Researcher: The target is UPF0102 protein DCQ32_11180, from Cyanobacteriota: MAGLTGAAGEAWVAQYLEAQGWHILARRWRTREAEVDLIAQQNQILIFVEVKTRRAGNWDAGGRSSVSLRKQHQIALGAAQFLAQHPTYIHHNCRFDVAIVAAQGSTFRLTEYLANAFDSGWG

The starting binder is a nanobody: QVQLVESGGALVQPGGSLRLSCAASGFTELIFLRRWYRQAPGKEREWVAGMVTGADATSYEDSVKGRFTISRDDARNTVYLQMNSLKPEDTAVYYCNVGAFRNYWGQGTQVTVSS

Folding the sequences together gives this model.
Amino acid sequence: MAGLTGAAGEAWVAQYLEAQGWHILARRWRTREAEVDLIAQQNQILIFVEVKTRRAGNWDAGGRSSVSLRKQHQIALGAAQFLAQHPTYIHHNCRFDVAIVAAQGSTFRLTEYLANAFDSGWG
Amino acid sequence: QVQLVESGGALVQPGGSLRLSCAASGFTELIFLRRWYRQAPGKEREWVAGMVTGADATSYEDSVKGRFTISRDDARNTVYLQMNSLKPEDTAVYYCNVGAFRNYWGQGTQVTVSS
């Protein structure tokens, strides 16, 4: 059941991104080593988006869910493999985003969109 | 700490060749892109060539195809740009770029193609 909500949340985020002018290049991009929820392009920017779906009313998550270092590494590996298969995107500026959505009846609400979510800048 | 050090820039005559190097050190995150950019006086920085780490995938800006070759030495964590048949319009500061979760830039190395 959670997997079906996750797929619906990803589809909702894809439509949200399209409404913002992004062209969706791939959904659930999978290799032996990695999976990236959404890959999209706009202008010279290529984004790799992790979608996190929260149940309605789950306030203890704080709306802020970190992506583990292991998952970040997996997403970066997926980005490398995508670029190896699509070399025309090698010159694009790559960005790693996190979209947090909450289920709301039969649809979703965007709780937070974190552009450049993996760029900590501090040690 | 992350460092990118370019070297190999020089003054050369038209038709000459140069090889630029970019040595990378101090990275703790996955590097998936290695790229060269250049900036000529009065112009915006432009992409020149790039490659995916760990793969044979490369790409080149149209004006350098067939003249420039990007390559790497993984043991030395170094990326190269072999530049042949150099033209005056190749005169620029050349910058190394490493793509990880964020972009990292070197300080640049000057290439001047002039008689």
């Amino acid at each position: 059941m959670a997997g079906l909500t996750g797929a619906a949340g990803e589809a909702w985020v894809a439509q949200y991104l399209e409404a913002q002018g992004w062209h969706i290049l791939a959904r659930r991009w999978r290799t032996r080593e990695a999976e990236v929820d959404l890959i999209a392009q706009q202008n010279q920017i290529l984004i790799f988006v992790e979608v996190k779906t929260r149940r309605a009313g789950n306030w203890d998550a704080g709306g802020r869910s970190s992506v583990s270092l292991r998952k970040q590494h997996q997403i970066a590996l997926g980005a490398a493999q995508f670029l190896a298969q699509h070399p025309t995107y090698i010159h694009h500026n790559c960005r790693f985003d996190v979209a947090i959505v909450a289920a709301q009846g039969s649809t979703f609400r965007l709780t937070e969109y974190l552009a450049n979510a993996f760029d900590s800048g501090w040690g | 700490q992350v460092q990118l050090v370019e070297s190999g820039g020089a003054l050369v005559q038209p038709g000459g060749s140069l090889r630029l190097s970019c040595a990378a050190s101090g990275f703790t995150e996955l590097i998936f892109l290695r790229r060269w950019y250049r900036q000529a006086p009065g112009k915006e920085r432009e992409w020149v060539a790039g490659m995916v780490t760990g793969a044979d995938a490369t790409s080149y800006e149209d004006s350098v195809k067939g003249r420039f070759t990007i390559s790497r030495d993984d043991a030395r964590n170094t990326v190269y740009l072999q530049m042949n048949s150099l033209k005056p319009e190749d005169t620029a500061v050349y910058y190394c770029n490493v793509g990880a979760f964020r972009n990292y830039w070197g300080q640049g190395t000057q290439v001047t193609v002039s008689s």

Modeller: Every structure and every effect on binding here is a computed prediction, not a measurement.

Researcher: Assume G50R is introduced into the binder. Is binding predicted to drop?

Modeller: Yes, it's predicted to drop sharply. Gly50, in the binder's CDR2 loop, only grazes target Ile90, and with arginine there is no reliable placement of the nanobody. A long, charged side chain may simply not fit.

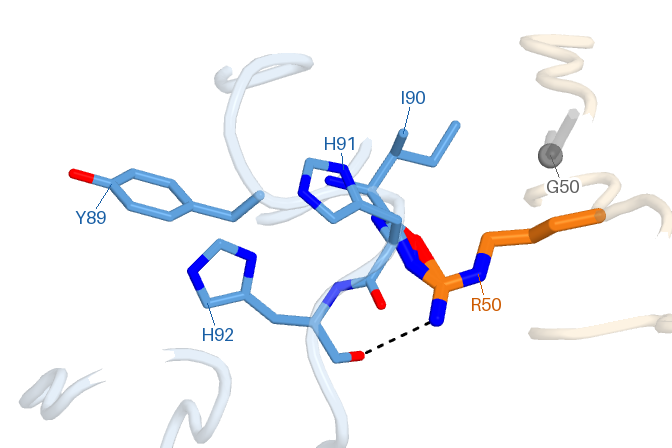
G50R near target Tyr89, Ile90, His91 and His92, with the old residue gray, the new one orange and the target blue. Throughout, dashed lines are the polar contacts of just the one model drawn; the discussion ignores those that don't recur across predictions.

Researcher: Does F32I improve predicted binding, or is it a liability?

Modeller: It improves predicted binding and becomes the current lead. In CDR1, Phe32 rests against target Ala80, Leu83, Cys94 and Phe96, while isoleucine meets Ala76 and Ala80. Binder Ala100 now reaches target Cys94, and binder Phe101 trades target Gln72 for Phe48 and Ala79. A smaller hydrophobic side chain may let the neighbouring loop settle better.

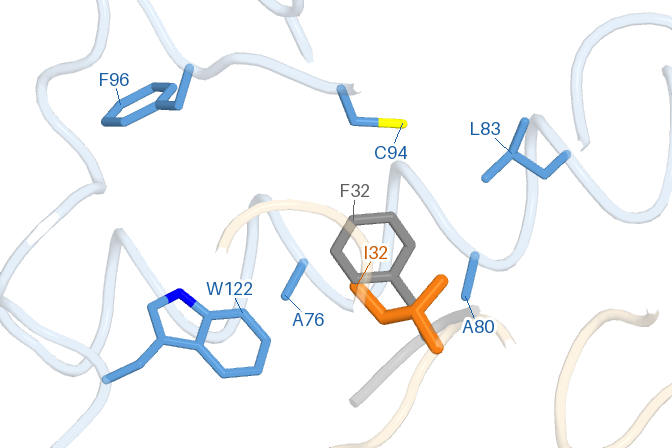
F32I among target Ala76, Ala80, Leu83, Cys94 and Phe96.

Researcher: Is it true that A57Q would leave binding unaffected?

Modeller: No, predicted binding falls steeply. Ala57 in CDR2 sits against target Ala84, and the glutamine variant has no convincing bound arrangement. That spot on the helix may be too close for a long polar side chain.

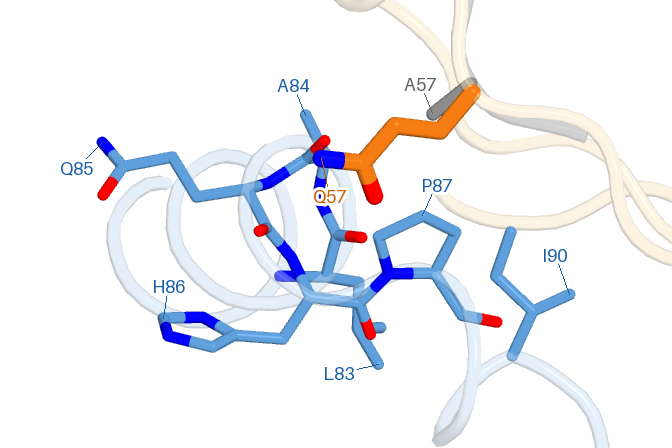
A57Q laid onto the earlier design's pose, near target Leu83, Ala84 and Pro87.

Researcher: In the computational model, does R102N tighten or loosen the complex?

Modeller: It loosens the modelled complex. Arg102 in CDR3 hydrogen-bonds to the backbone of target Asp119 and leans on Trp122. Asparagine still hydrogen-bonds to Asp119 but misses Trp122. Binder Ala100 also loses target Cys94, and binder Phe101 loses target Ala76 and Phe118, so arginine's reach may help position the whole loop.

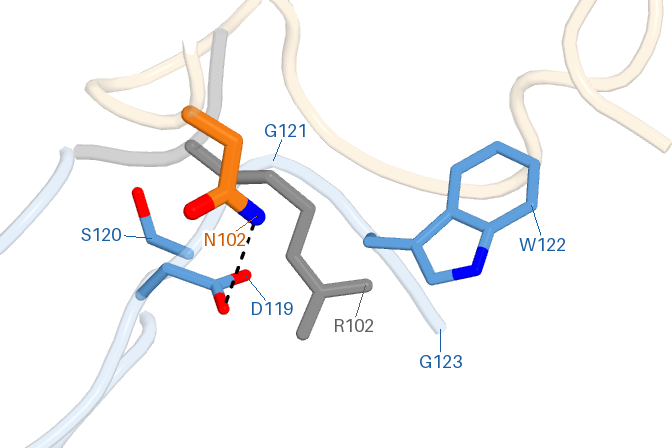
R102N beside target Asp119, Gly121 and Trp122.

Researcher: Is the I32W+M51Y+T58R+S59I variant a stronger binder?

Modeller: No, it's predicted to be much weaker. In the current lead, Ile32 contacts target Ala76 and Ala80. In CDR2, Ser59 lies against target Ile90, which binder Met51 and Thr58 only brush. With all four enlarged, the model can't dock the nanobody with confidence. Crowding is plausible, but no single edit can be blamed.

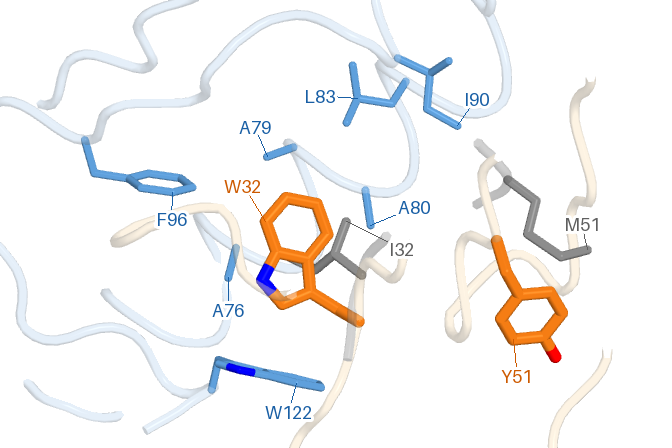
I32W and M51Y with target Ala76, Ala80, Leu83, Ile90 and Phe96.

Researcher: Claim: the G50F variant binds better than the current lead. Agree or disagree?

Modeller: Disagree; it's predicted to bind far worse. Glycine's faint contact with target Ile90 gives way to an uncertain complex. A hydrophobic ring fails here just as charged arginine does, which points to size more than charge.

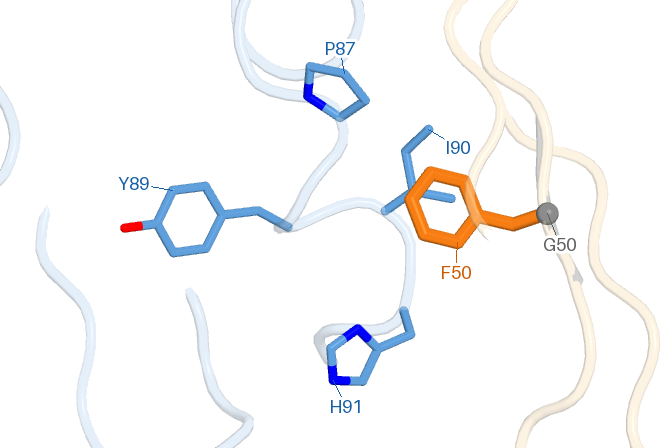
G50F laid onto the earlier design's pose, near target Pro87, Tyr89, Ile90 and His91.

Researcher: Suppose G99L is introduced. Is binding predicted to drop?

Modeller: No, it's predicted to rise, and G99L joins F32I in the current lead. Gly99 in CDR3 has no consistent target contact, whereas leucine reaches Cys94 on a target strand. Binder Ile32, Arg35 and Phe101 gain target Phe96, Ile90 and Gln72, respectively. Binder Ala100 gives up Cys94, and binder Phe101 leaves target Phe48 and Ala79. Leucine probably covers nonpolar surface that glycine can't.

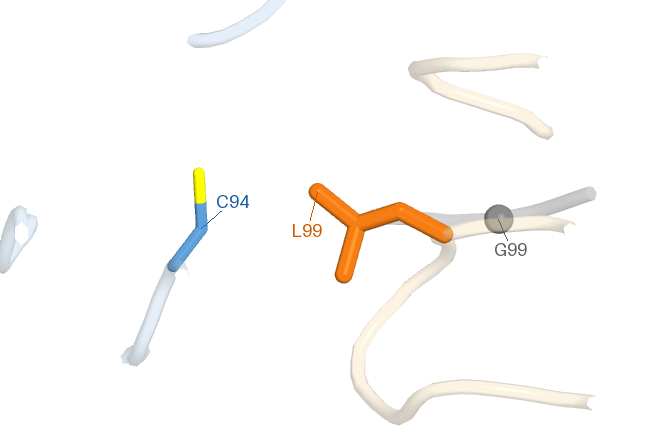
G99L beside target Cys94.

Researcher: Is A100T an improvement or a liability?

Modeller: Neither; it's predicted to be about neutral, so the current lead stays. Alanine and threonine at this CDR3 position both just skim target Phe96, and the added hydroxyl finds no partner on the target.

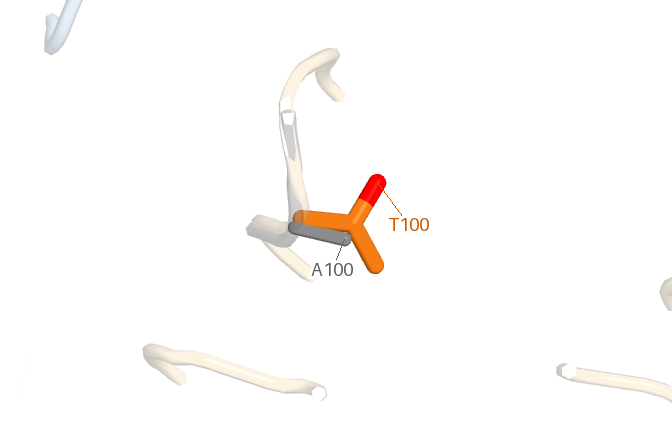
A100T, with no target residue close enough to be drawn.

Researcher: Is it true that S59P would leave binding unaffected?

Modeller: No, binding is predicted to drop. Both residues contact target Ile90. Target Ala84 switches from binder Ala57 to Ala55, and binder Leu99 gains target Phe96. These contacts don't clearly explain the loss, though proline's rigid backbone and missing amide hydrogen could distort CDR2.

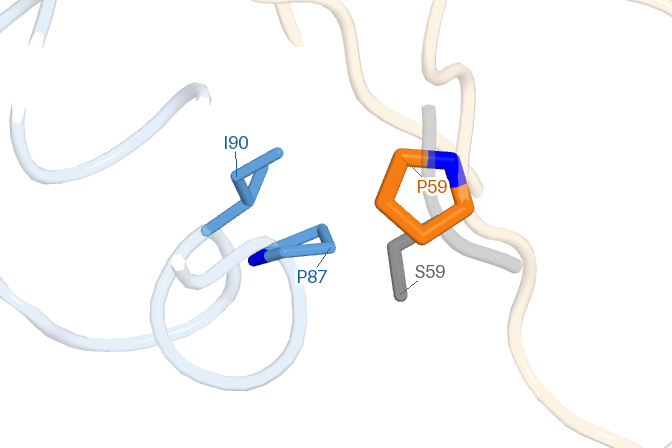
S59P near target Pro87 and Ile90.

Researcher: In the model, does R35Y+S59A+F101L+N103P tighten or loosen the complex?

Modeller: It greatly loosens the modelled complex, leaving no dependable binding geometry. In the current lead, Arg35 hydrogen-bonds to the target backbone at Ile90 and His92, and binder Phe101 nestles among target Gln72, Ala76, Phe96 and Phe118. Binder Ser59 meets target Ile90, and binder Asn103 grazes target Asn93. Removing hydrogen-bond donors and an aromatic ring together is probably costly, but the edits can't be separated.

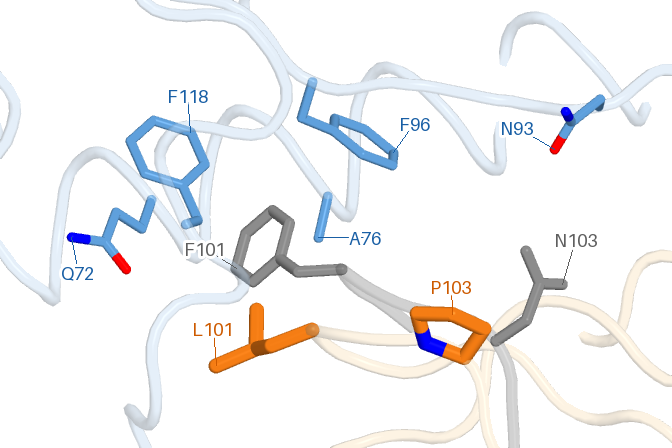
F101L and N103P laid onto the earlier design's pose, with target Gln72, Ala76, Asn93, Phe96 and Phe118.

Researcher: Is the G54L variant a stronger binder?

Modeller: No, it's expected to bind about as well, and the edit isn't kept. Gly54 in CDR2 makes no lasting contact, and leucine only brushes target Leu77 and Ala80. It seems to sit at the rim, where extra bulk fits but buries little.

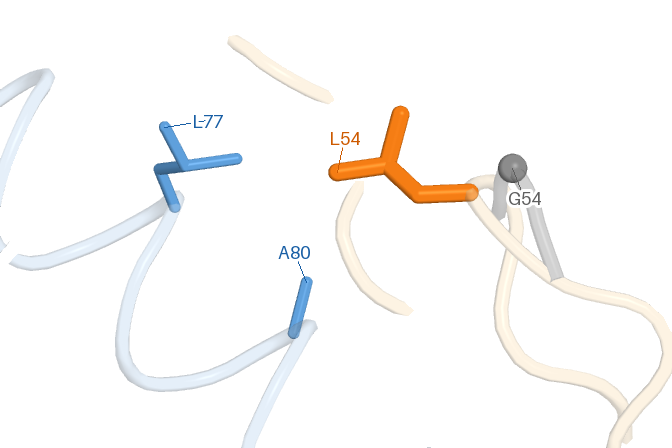
G54L near target Leu77 and Ala80.

Researcher: Claim: the R35Q variant binds better than the current lead. Agree or disagree?

Modeller: Disagree; it's predicted to bind worse. Arg35 in CDR1 lies against target Ile90 and hydrogen-bonds to the backbone of both Ile90 and His92. Glutamine retains only a glancing contact with Ile90. It can donate hydrogen bonds too, but is probably too short to reach those carbonyls.

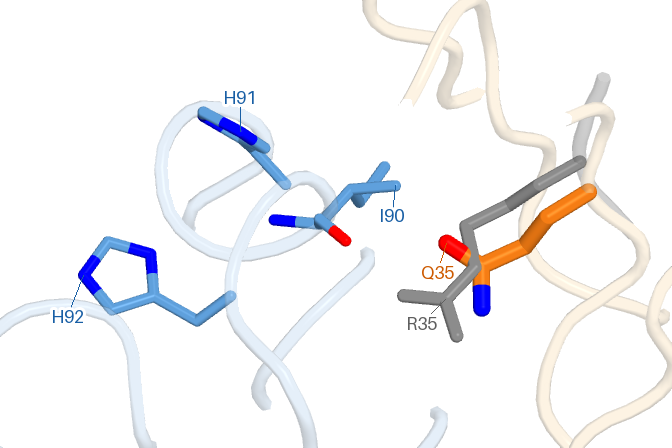
R35Q beside target Ile90, His91 and His92.

Researcher: Assume A100I is introduced. Is binding predicted to drop?

Modeller: Yes, it's predicted to drop. Like alanine, isoleucine hardly reaches target Phe96, and binder Arg35 stops packing against target Ile90. Since threonine is tolerated here, the larger isoleucine may nudge its neighbours, but its own contacts offer no explanation.

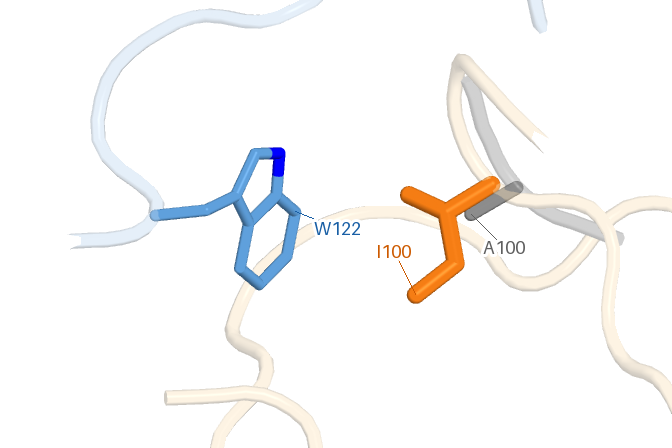
A100I near target Trp122.

Researcher: Does G50N improve predicted binding, or is it a liability?

Modeller: It's predicted to be a severe liability. Asparagine makes fuller contact with target Ile90 than glycine does, but binder Arg35, Val52 and Ala57 lose their packing against target Ile90, Leu83 and Ala84, respectively. Even a modest side chain here appears to wedge the surfaces apart.

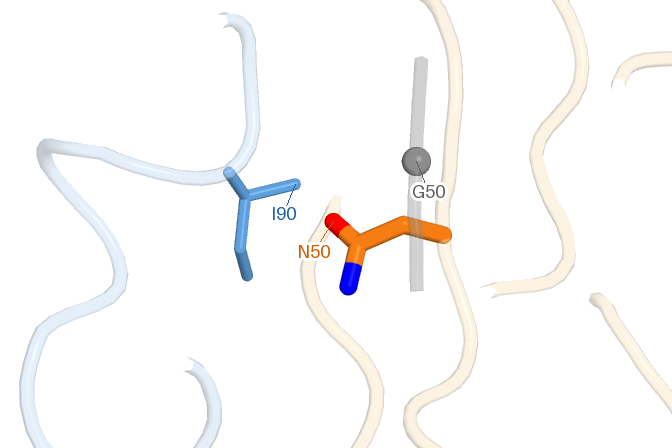
G50N beside target Ile90.

Researcher: Is it true that L33I+G50E+R102Y+N103S would leave binding unaffected?

Modeller: No, predicted binding drops heavily, and no trustworthy complex emerges. In the current lead, Leu33 covers target Leu83 and Ile90, and binder Arg102 rests on target Asp119. Binder Gly50 and Asn103 make only marginal contacts. Filling position 50 could be enough to explain it, given the single edits there, but this trial doesn't isolate that.

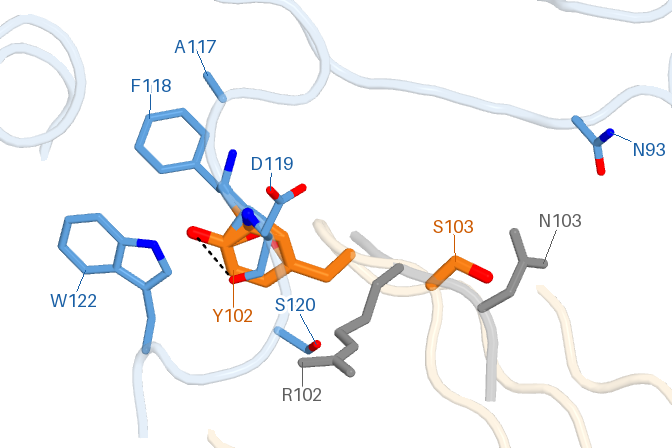
R102Y and N103S with target Asn93, Phe118, Asp119 and Trp122.

Researcher: In the model, does I32R tighten or loosen the complex?

Modeller: It loosens the modelled complex drastically. Binder Ile32 now sits against target Ala76, Ala79, Ala80 and Phe96, while the arginine variant can't be placed reliably. That patch is nonpolar, so burying a charge there is likely expensive.

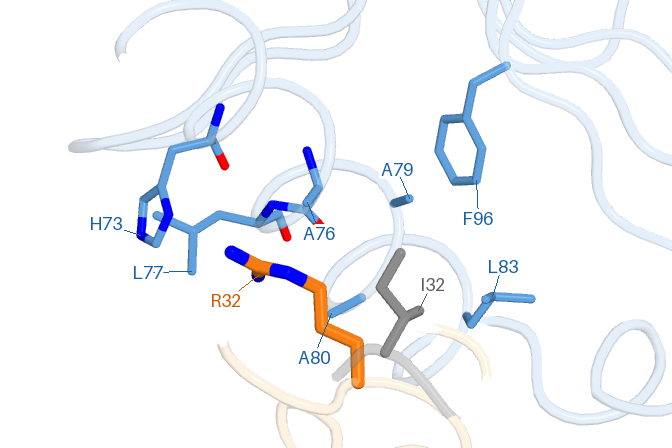
I32R laid onto the earlier design's pose, among target Ala76, Ala79, Ala80 and Phe96.

Researcher: Is the T53P+A57T+A100T+N103D variant a stronger binder?

Modeller: Yes, it's predicted to be stronger, and all four edits enter the current lead. Binder Thr57 keeps alanine's contact with target Ala84, adds a hydrogen bond to its backbone and reaches target Pro87. Binder Ser59 gains a hydrogen bond to that proline's backbone. Binder position 53 has no steady contact either way, position 100 still skims target Phe96, and position 103 loses its faint touch on target Asn93. The contacts suggest A57T, and A100T alone is about neutral, but the credit belongs to the set.

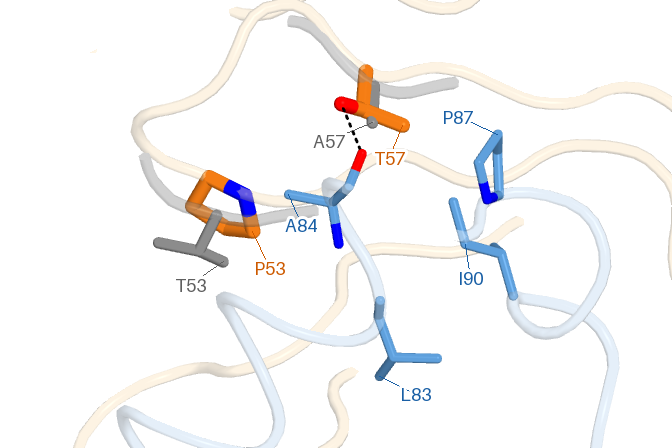
A57T and T53P with target Leu83, Ala84, Pro87 and Ile90.

Researcher: Claim: the I32N variant binds better than the current lead. Agree or disagree?

Modeller: Disagree; it's predicted to bind much worse. Asparagine keeps target Ala80 but loses isoleucine's contacts with Ala76, Ala79 and Phe96. The two side chains are broadly similar in size, so the likely problem is a polar amide in a hydrophobic patch.

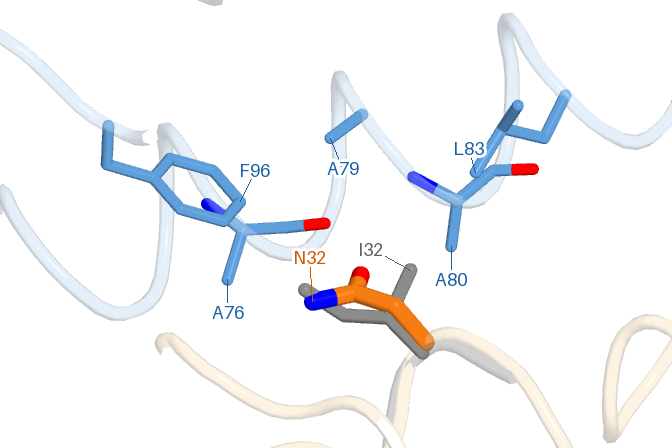
I32N among target Ala76, Ala79, Ala80, Leu83 and Phe96.

Researcher: Which design is best overall?

Modeller: The one carrying F32I+T53P+A57T+G99L+A100T+N103D. It's predicted to bind far better than the starting nanobody, with a confidently modelled interface. Its sequence is: QVQLVESGGALVQPGGSLRLSCAASGFTELIILRRWYRQAPGKEREWVAGMVPGADTTSYEDSVKGRFTISRDDARNTVYLQMNSLKPEDTAVYYCNVLTFRDYWGQGTQVTVSS

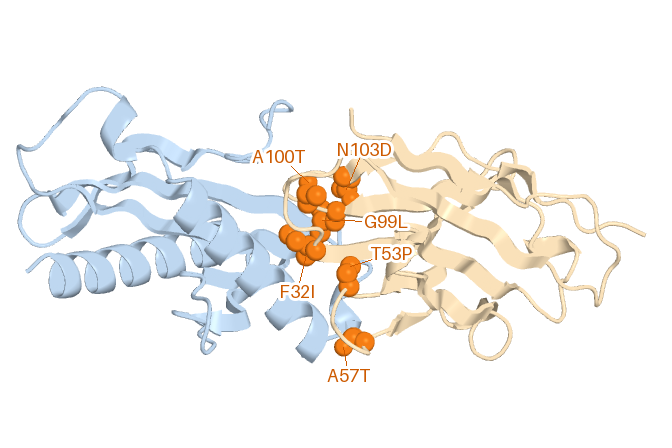
The whole final complex, with the target pale blue, the binder pale orange and the side chains that differ from the start as orange spheres.

Researcher: What does this target want from a binder?

Modeller: The predictions favor hydrophobic cover over the target's helix from Gln72 to Ala84 and the nearby Ile90, Cys94 and Phe96. Binder position 32 does best with isoleucine among the residues tried, and leucine beats glycine at 99. Binder Leu30, Leu33, Val52 and Phe101 complete that cover, and framework Trp47 rests on target His91, though none of these five is tested alone.

Around that patch, they favor polar side chains of suitable reach. Binder Arg35 hydrogen-bonds to the target backbone at Ile90 and His92, and binder Arg102 forms a salt bridge with target Asp119 in the final design. The binder's short Thr57 and Ser59 hydrogen-bond to the target backbone at Ala84 and Pro87.

The predictions also favor keeping binder Gly50, where every replacement tried fares far worse. They argue against charged or polar residues at binder position 32, shorter amides in place of either arginine, glutamine at 57, proline at 59 and isoleucine at 100.